Designing a minibinder for a Ferrimonas thiol:disulfide interchange protein

Target sequence: MKKSLSSLLVGALLAVATGVNASDDIATKIATKVADSLNVTVNKVVPSPVNDIYQVYSDKGVFYVTADGSKMFHGNLYDLDNGLTNLTDQAMSEVRRQELAATAGTTIDYPAQDEKYVVNVFTDISCGYCRKLHNEMAEYNALGITVRYLAYPRNGRNAPAWQQMEQVWCAADPQDALDNAKANIKMSGTSNCDAAQNVAMHHSLGGSFGLSGTPAIVLEDGTMLGGYLPPAKLLDVLEK

Starting binder, 78 residues: MSDKGTAILLYVSYDNWFQAGGMNLMPEERLKVVKELLDLALEEAKTERFKKGIREFYEKVDPYTITDDLRKFVLKFV

Predicted complex (target, then binder):
Amino acid sequence: MKKSLSSLLVGALLAVATGVNASDDIATKIATKVADSLNVTVNKVVPSPVNDIYQVYSDKGVFYVTADGSKMFHGNLYDLDNGLTNLTDQAMSEVRRQELAATAGTTIDYPAQDEKYVVNVFTDISCGYCRKLHNEMAEYNALGITVRYLAYPRNGRNAPAWQQMEQVWCAADPQDALDNAKANIKMSGTSNCDAAQNVAMHHSLGGSFGLSGTPAIVLEDGTMLGGYLPPAKLLDVLEK
Amino acid sequence: MSDKGTAILLYVSYDNWFQAGGMNLMPEERLKVVKELLDLALEEAKTERFKKGIREFYEKVDPYTITDDLRKFVLKFV
């Protein structure tokens, strides 16, 4: 049916009422199509820098899909005009930034006295590099870096670290409990409290980011780093 | 292929591998990958300036900061 001038005006009025929802409807249809077609969990669908192409953020990586859901690309989009910026990772960074902002109040924080930077660290109490990062906490803090810990017990619900991290989150003093856990001191206390659900939420979030290892450092802007960085190296990345 | 083209492909090949799962590997494993790509780039390099740059990067590469360092290096030739 050809659109008339009246249809465009009605569409404009409906777009004011539904304009915030129009891309959500396309995104929902693409998410369903991709999940069904590929048997993947779709975490987010966002517009790409290329008109009529959507970026699909899944547990199996990033896909680009046409607005009608009929065709797919797999890979990264680079900006040849602006320093070879990875536009795929940039868009993913914005999604990660928004999702991490929603974790406020659920993390175990180690604040710097003179805070200049905040970083998010997915951690597993059974991980050697996670313990190394933790042992260096005073150095991160002295450089003005606040560390926000999210739980990522790598071996899943059936491994001891999951319940141990729930005990940490449930503790009256979660920092002290985490310090003890990372020092391999036997845990006590309940794993059955409201805060225990943050371990599952954090683990699900880390999975949606594609984590397969810890520690994983995600900057406040959503940039995902390649795991452990010593304090001086992390400062160099933050100040560039 | 020009040195500009080789430089672009050097960075894009590494970053694409890194994004596809390389970021979850140990720094030492990522170092091996970038050194293999640098060896390939050296074979293709046309100018002595680019060859010298590749060799210097190879010798000084920090396994913790490869992606950012490689991008900065490559942009000198783009």
């Amino acid at each position: 049916m050809k659109k008339s001038l009246s249809s465009l005006l009605v569409g404009a009025l409906l777009a004011v009422a539904t304009g915030v929802n129009a891309s959500d409807d396309i995104a929902t249809k693409i998410a369903t199509k991709v999940a069904d077609s590929l048997n993947v969990t779709v975490n987010k669908v966002v517009p790409s820098p290329v008109n009529d192409i959507y970026q699909v953020y899944s547990d199996k990586g990033v896909f680009y899909v046409t607005a009608d859901g009929s065709k797919m690309f797999h890979g990264n989009l680079y900006d040849l005009d602006n320093g070879l910026t990875n536009l795929t990772d940039q868009a993913m960074s914005e999604v990660r930034r928004q999702e991490l902002a929603a974790t406020a109040g659920t993390t175990i924080d180690y604040p710097a006295q003179d805070e200049k930077y905040v970083v998010n660290v997915f951690t597993d109490i059974s991980c050697g590099y996670c313990r190394k990062l933790h042992n260096e906490m005073a150095e991160y803090n002295a450089l003005g870096i606040t560390v926000r810990y999210l739980a990522y017990p790598r071996n899943g619900r059936n491994a001891p670290a999951w319940q141990q991290m729930e005990q940490v989150w449930c503790a009256a003093d979660p920092q002290d409990a985490l310090d003890n856990a990372k020092a391999n001191i036997k845990m006590s206390g309940t794993s059955n409290c409201d805060a225990a659900q943050n371990v599952a939420m954090h683990h699900s979030l880390g999975g949606s980011f594609g984590l397969s290892g810890t520690p994983a450092i995600v900057l406040e802007d959503g940039t995902m780093l390649g795991g452990y960085l010593p304090p001086a190296k992390l400062l160099d990345v933050l100040e560039k | 292929m020009s040195d500009k083209g080789t430089a672009i492909l050097l960075y894009v090949s590494y970053d694409n591998w890194f994004q596809a799962g390389g970021m979850n590997l140990m720094p030492e494993e990522r170092l091996k990958v970038v050194k293999e790509l640098l060896d390939l780039a050296l074979e293709e390099a046309k100018t002595e300036r680019f060859k010298k740059g590749i060799r210097e990067f190879y010798e000084k590469v920090d396994p913790y900061t490869i992606t950012d360092d490689l991008r900065k290096f490559v942009l000198k030739f783009v």

The site on this thiol:disulfide interchange protein consists mostly of loops. One part includes target residues Asn76, Tyr78, Gly83, Leu84, Asn86 and Asp89, which meet the binder's first and fourth helices. Another includes the glycine-rich target stretches Gly210 to Gly213 and Met224 to Pro230, along with Tyr129 and Lys233, and is reached mainly by binder loops.

All structures and outcomes here are computed, so each change in binding is a prediction and not a measurement. Each mutant is compared with the reference, the best design so far, beginning with the starting binder. Every residue named below with a number up to 75 is the binder's, and the rest are the target's.

1. What happens with asparagine in place of Phe18 and glutamine in place of Arg30? Result: The mutant ranks far lower and cannot be placed reliably on the target. In the reference, Phe18 in the first helix rests against the target's Gly226, while Arg30 in the second has no steady partner. Losing the ring is the likelier cause, though the edits are not separated.

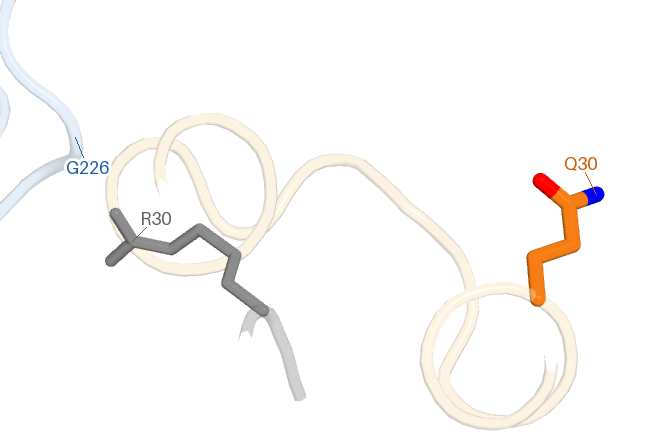
Glutamine in place of Arg30, overlaid on the reference pose near target Gly226, with the old side chain gray, the new one orange and the target blue. Only one of the repeated predictions is pictured each time, with dashes for its possible hydrogen bonds; the discussion ignores those that don't recur across predictions.

2. How does tyrosine in place of Phe18 fare? Result: It ranks about the same, and the reference stays. Where phenylalanine lies against the target's Gly226, tyrosine only grazes Met224, Leu225 and Gly226. The aromatic ring is retained, and its added hydroxyl seems to bring no advantage.

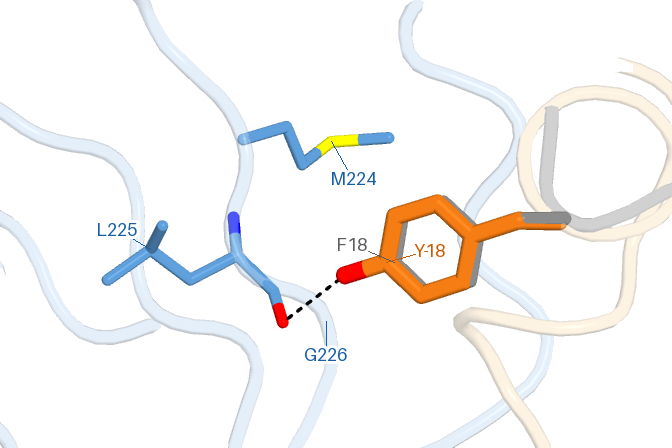
Tyrosine in place of Phe18, with target Met224, Leu225 and Gly226.

3. What about leucine in place of Phe18 and isoleucine in place of Leu75? Result: This pair ranks lower, and its binding position is uncertain. Leucine lacks the flat face that Phe18 offers the target's Gly226. In the fourth helix, isoleucine reshapes the side chain that meets the target's Gly83 and Leu84. Staying hydrophobic is apparently not enough in at least one of these spots.

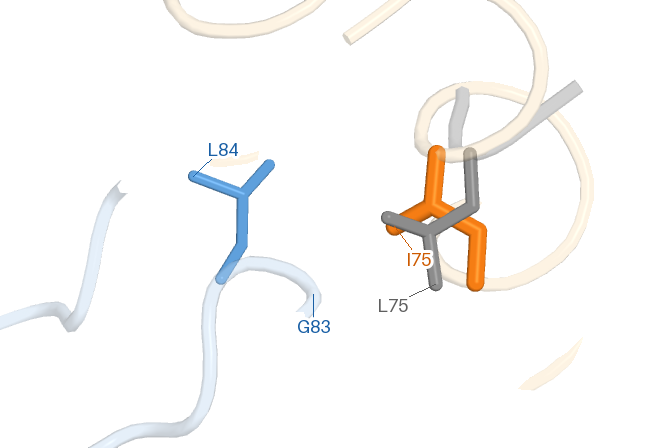
Isoleucine in place of Leu75, with target Gly83 and Leu84.

4. What follows from valine in place of Tyr11, tryptophan in place of Met23 and glycine in place of Arg30? Result: The design ranks lower, with no dependable model of the complex. In the reference, first-helix Tyr11 contacts the target's Leu84, and loop residue Met23 contacts Met224 and Gly226. Valine may fall short, tryptophan may crowd, or glycine may loosen the second helix.

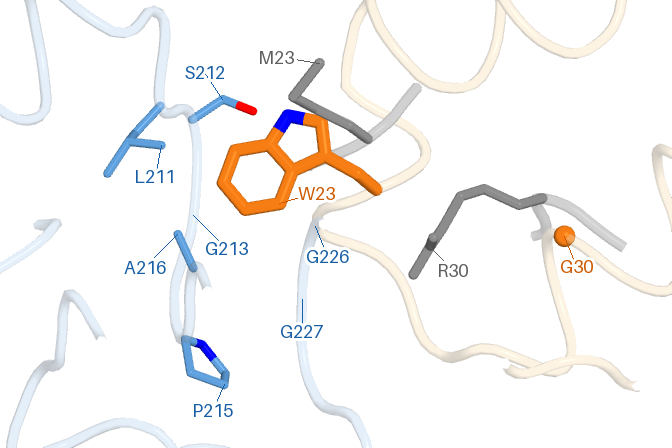
Tryptophan in place of Met23 and glycine in place of Arg30, with target residues including Leu211, Ser212 and Gly226.

5. How do tryptophan in place of Phe18 and phenylalanine in place of Met23 compare? Result: Together they rank higher, and this mutant becomes the reference. Position 18 shifts from the target's Gly226 to Leu225, while position 23 keeps Met224 and trades Gly226 for Gly210. The binder's Asn24 also gains contact with Leu211 and a hydrogen bond to the Ser212 backbone. The larger aromatic surfaces may fit these target loops better, but neither edit can be credited alone.

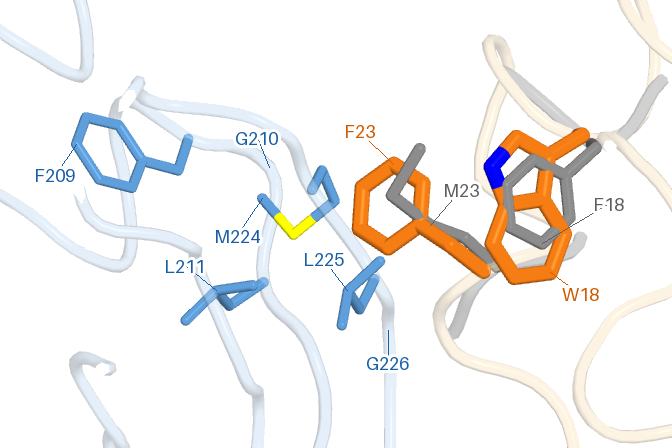
Tryptophan in place of Phe18 and phenylalanine in place of Met23, with target Phe209 to Leu211 and Met224 to Gly226.

6. What comes of arginine in place of Gln19, proline in place of Asn24 and lysine in place of Arg30? Result: The combination ranks lower. First-helix Arg19 adds a salt bridge to the existing contact with the target's Asp89, and position 30 still just brushes Gly227. Pro24, however, gives up the loop's hydrogen bonds to the target's Gly210 and Ser212, which probably outweighs the new charge pair.

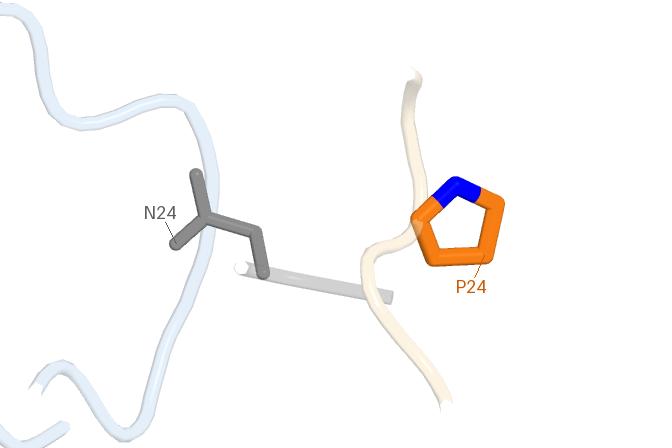
Proline in place of Asn24, with the old binder overlaid on the new pose and no target residue near enough to draw.

7. What if the edits are just arginine in place of Gln19 and proline in place of Asn24? Result: This mutant also ranks lower, so the drop does not require Lys30. The salt bridge to the target's Asp89 forms again. Pro24 touches the target's Gly213 but cannot reproduce asparagine's hydrogen bonds, and the binder's Phe23 leaves Gly210 for Ala216 and Gly226.

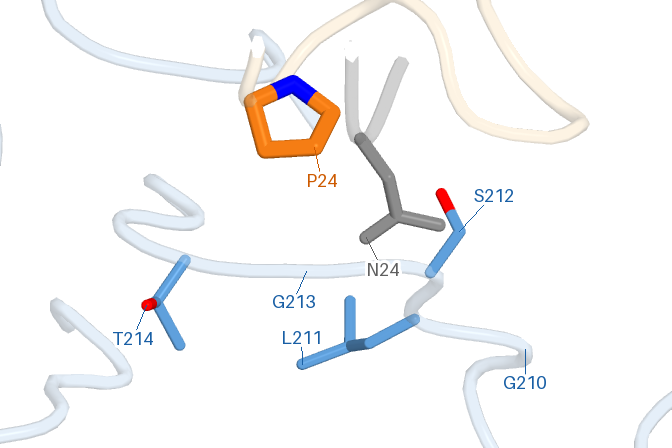
Proline in place of Asn24, with target Gly210 to Thr214.

8. What is the effect of phenylalanine in place of Asn16 and asparagine in place of Leu75? Result: The ranking is much lower, and no trustworthy placement emerges. Phenylalanine cannot supply the hydrogen bond from first-helix Asn16 to the target's Asn76, and polar asparagine is a poor substitute for leucine against Leu84. Either mismatch could be responsible.

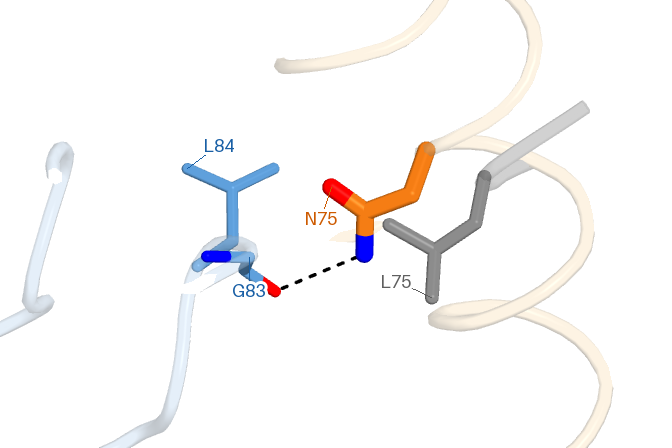
Asparagine in place of Leu75, with target Gly83 and Leu84.

9. How does the binder fare with serine in place of Asn16, tryptophan in place of Tyr64 and methionine in place of Arg71? Result: It ranks far lower. Position 16 switches its hydrogen bond from the target's Asn76 to Tyr78, and loop position 64 moves from Leu229 to Tyr129, Tyr228 and Pro230. Fourth-helix Met71 loses arginine's hydrogen bond to the Gly83 backbone. The binder's Tyr11 and Leu75 also lose Tyr78 and Leu84, respectively, suggesting a looser fit on that side.

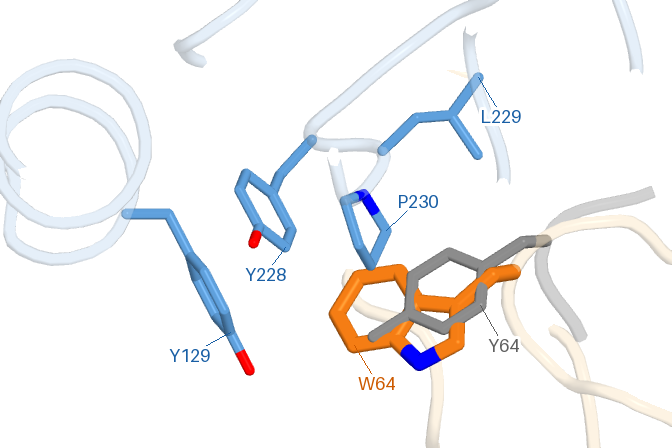
Tryptophan in place of Tyr64, with target Tyr129, Tyr228, Leu229 and Pro230.

10. What about leucine in place of Asp15, tryptophan in place of Asn24 and alanine in place of Tyr64? Result: This set ranks much lower, leaving the bound arrangement in doubt. It removes the side chains that hydrogen bond to the target's Tyr78 and Asn86 (Asp15, first helix), bond to Gly210 and Ser212 (Asn24), and touch Leu229 (Tyr64). Their separate costs are unknown.

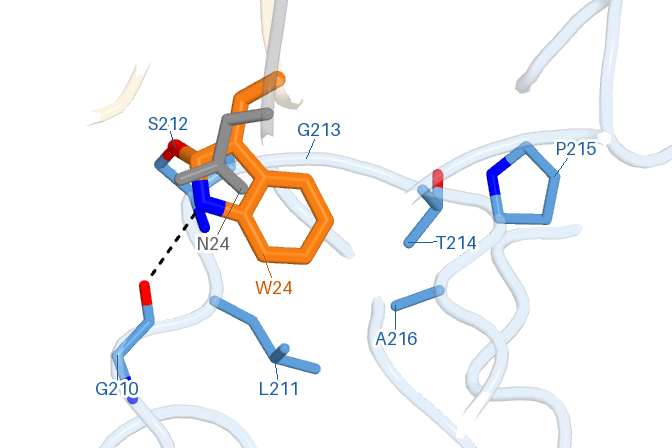
Tryptophan in place of Asn24, with target Gly210 to Ala216.

11. What happens with valine in place of both Gln19 and Tyr64? Result: The mutant ranks far lower, and its contacts cannot be modelled with confidence. In the reference, Gln19 meets the target's Asp89 and Tyr64 meets Leu229. Valine may be too short for either role, and its branching is also a poor match for the helix at position 19.

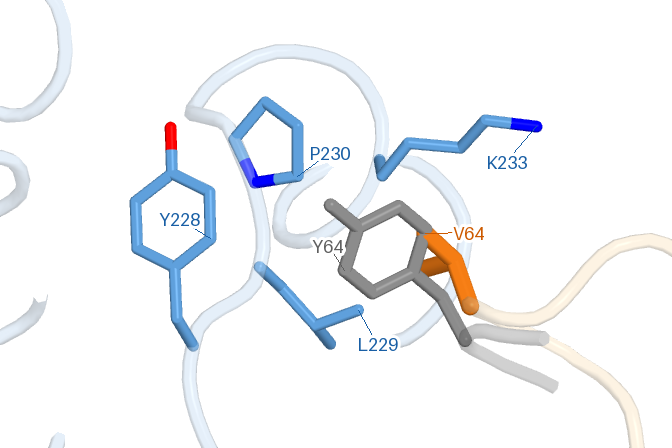
Valine in place of Tyr64, with target Tyr228, Leu229, Pro230 and Lys233.

12. How do serine in place of Asp15 and asparagine in place of Arg30 fare? Result: The rank is essentially unchanged, and neither edit is kept. Serine preserves the hydrogen bonds to the target's Tyr78 and Asn86, suggesting that position 15 needs a polar group more than a charge. Asn30 loses only a glancing contact with the target's Gly227.

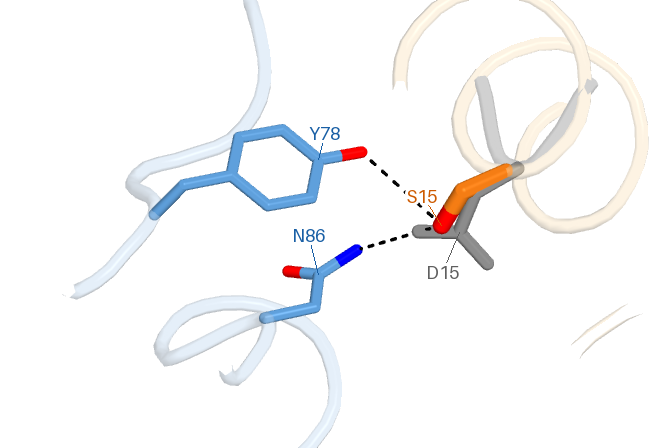
Serine in place of Asp15, with target Tyr78 and Asn86.

13. What does aspartate in place of Asn24 do? Result: It ranks lower. The hydrogen bonds to the target's Gly210 and Ser212 disappear, leaving faint contact with Ser212 and Gly213. Aspartate has nearly the same shape as asparagine but cannot donate a side-chain hydrogen bond to a backbone carbonyl, which plausibly explains the drop.

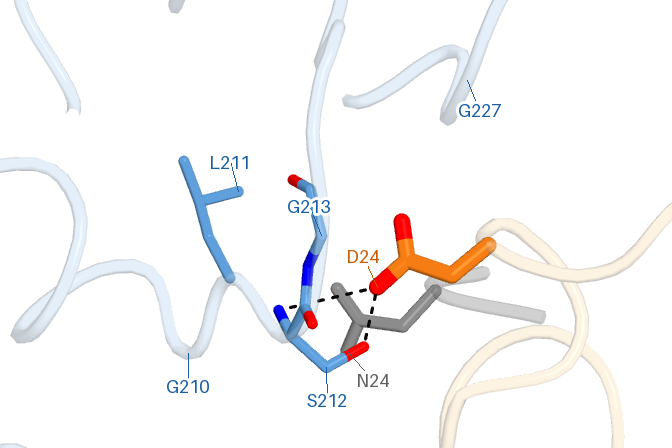
Aspartate in place of Asn24, with target Gly210 to Gly213 and Gly227.

14. What does proline in place of Asn24 do on its own? Result: Alone, it ranks far lower. Pro24 makes no lasting contact with the target loop that asparagine holds, and the binder's Phe23 again slips off Gly210. The milder drops in mutants 6 and 7 suggest that Arg19 partly compensates there.

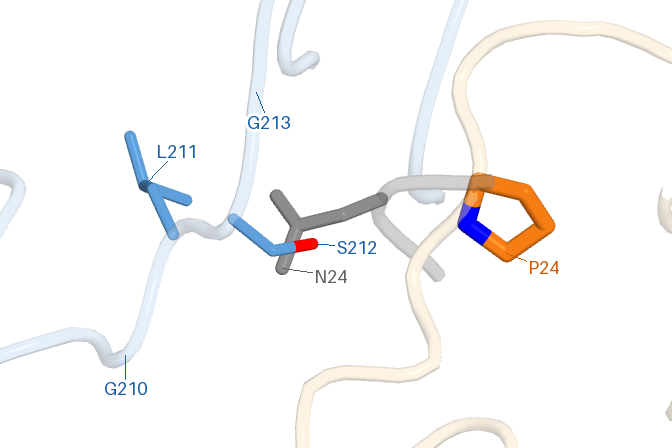
Proline in place of Asn24, with target Gly210 to Gly213.

15. How does alanine in place of Val12 compare? Result: The mutant ranks lower. This first-helix position touches the target's Tyr78 before and after, so the contacts alone do not explain the outcome. Alanine may simply cover less of the ring.

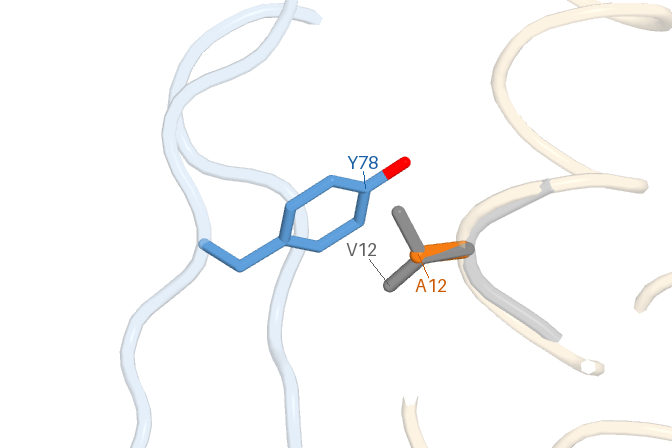
Alanine in place of Val12, with target Tyr78.

16. What comes of glycine in place of Asp62? Result: The design ranks far higher and becomes the reference. This loop position loses its salt bridge to the target's Lys233, and the binder's Tyr64 loses Leu229. Elsewhere, Phe23 gains the target's Leu211, Asn24 bonds to the Gly213 backbone, and Pro27 meets Tyr129. Glycine's backbone freedom may let the binder settle more closely at these other points.

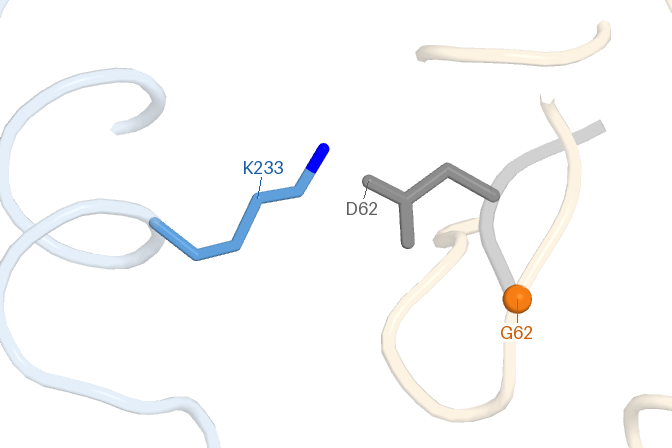
Glycine in place of Asp62, with target Lys233.

17. What follows from leucine in place of Val34, glutamate in place of Asp39 and phenylalanine in place of Thr65? Result: This mutant ranks higher, and all three edits enter the reference. Positions 34 and 39 in the second helix and 65 in a loop have no steady target partner before or after. The binder's Gln19 gains a hydrogen bond to the target's Asp89, but contacts otherwise explain little. An effect on the binder's own fold is possible.

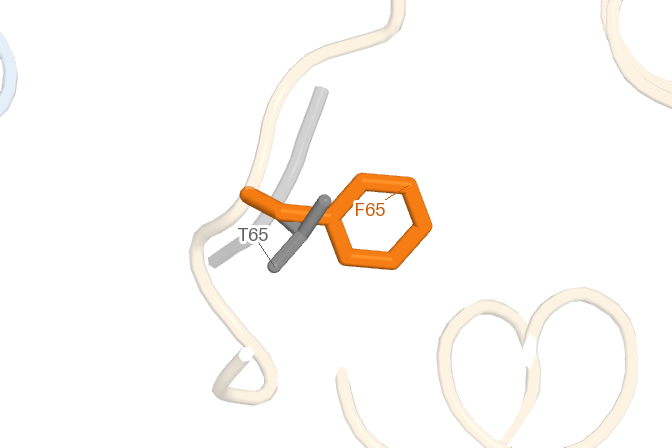
Phenylalanine in place of Thr65, with no target residue near enough to draw.

18. What is the effect of serine in place of Met26? Result: It ranks much lower, with no reliable placement on the target. In the reference, loop residue Met26 lies against the target's Tyr129. Methionine's long, sulfur-bearing side chain suits an aromatic ring, and small, polar serine probably cannot replace it.

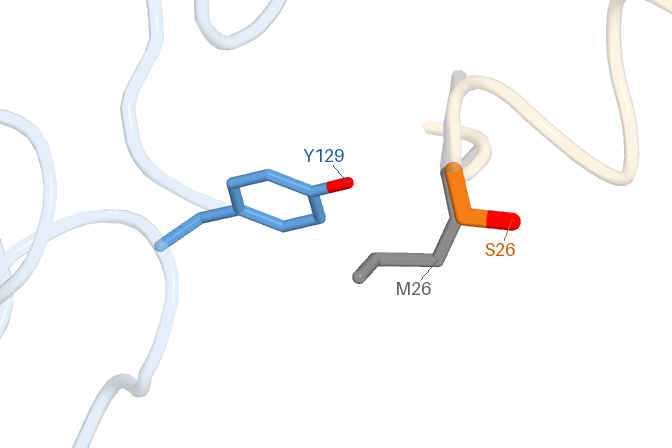
Serine in place of Met26, overlaid on the reference pose, with target Tyr129.

The best design overall is mutant 17, which ranks far higher than the start and has a confidently predicted interface. It carries Trp18, Phe23, Leu34, Glu39, Gly62 and Phe65.

Final sequence: MSDKGTAILLYVSYDNWWQAGGFNLMPEERLKVLKELLELALEEAKTERFKKGIREFYEKVGPYFITDDLRKFVLKFV

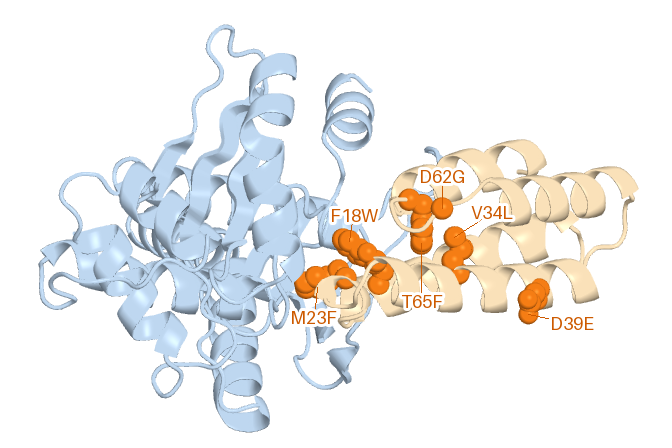
The final complex, with the target pale blue, the binder pale orange and side chains that differ from the start as orange spheres.

The predictions favor a binder that pairs hydrogen bonds to the target's exposed backbone with nonpolar cover nearby. Binder position 24 wants asparagine, which bonds to the target's Gly210, Ser212 and Gly213. Aromatic residues suit positions 18 and 23, with tryptophan and phenylalanine together covering the target's Leu211, Met224 and Leu225. Methionine is favored at 26 against the target's Tyr129, and glycine at 62, even at the cost of a salt bridge there.

Across the site, the predictions favor valine over alanine at 12 against the target's Tyr78, and accept aspartate or serine for hydrogen bonding at 15. The binder's Tyr11, Asn16, Gln19, Tyr64, Arg71 and Leu75 also carry contacts, though they are edited only in combination. The edits to avoid, by these predictions, are proline or aspartate at 24, shrinking 12 or 26, and probably removing the ring at 18.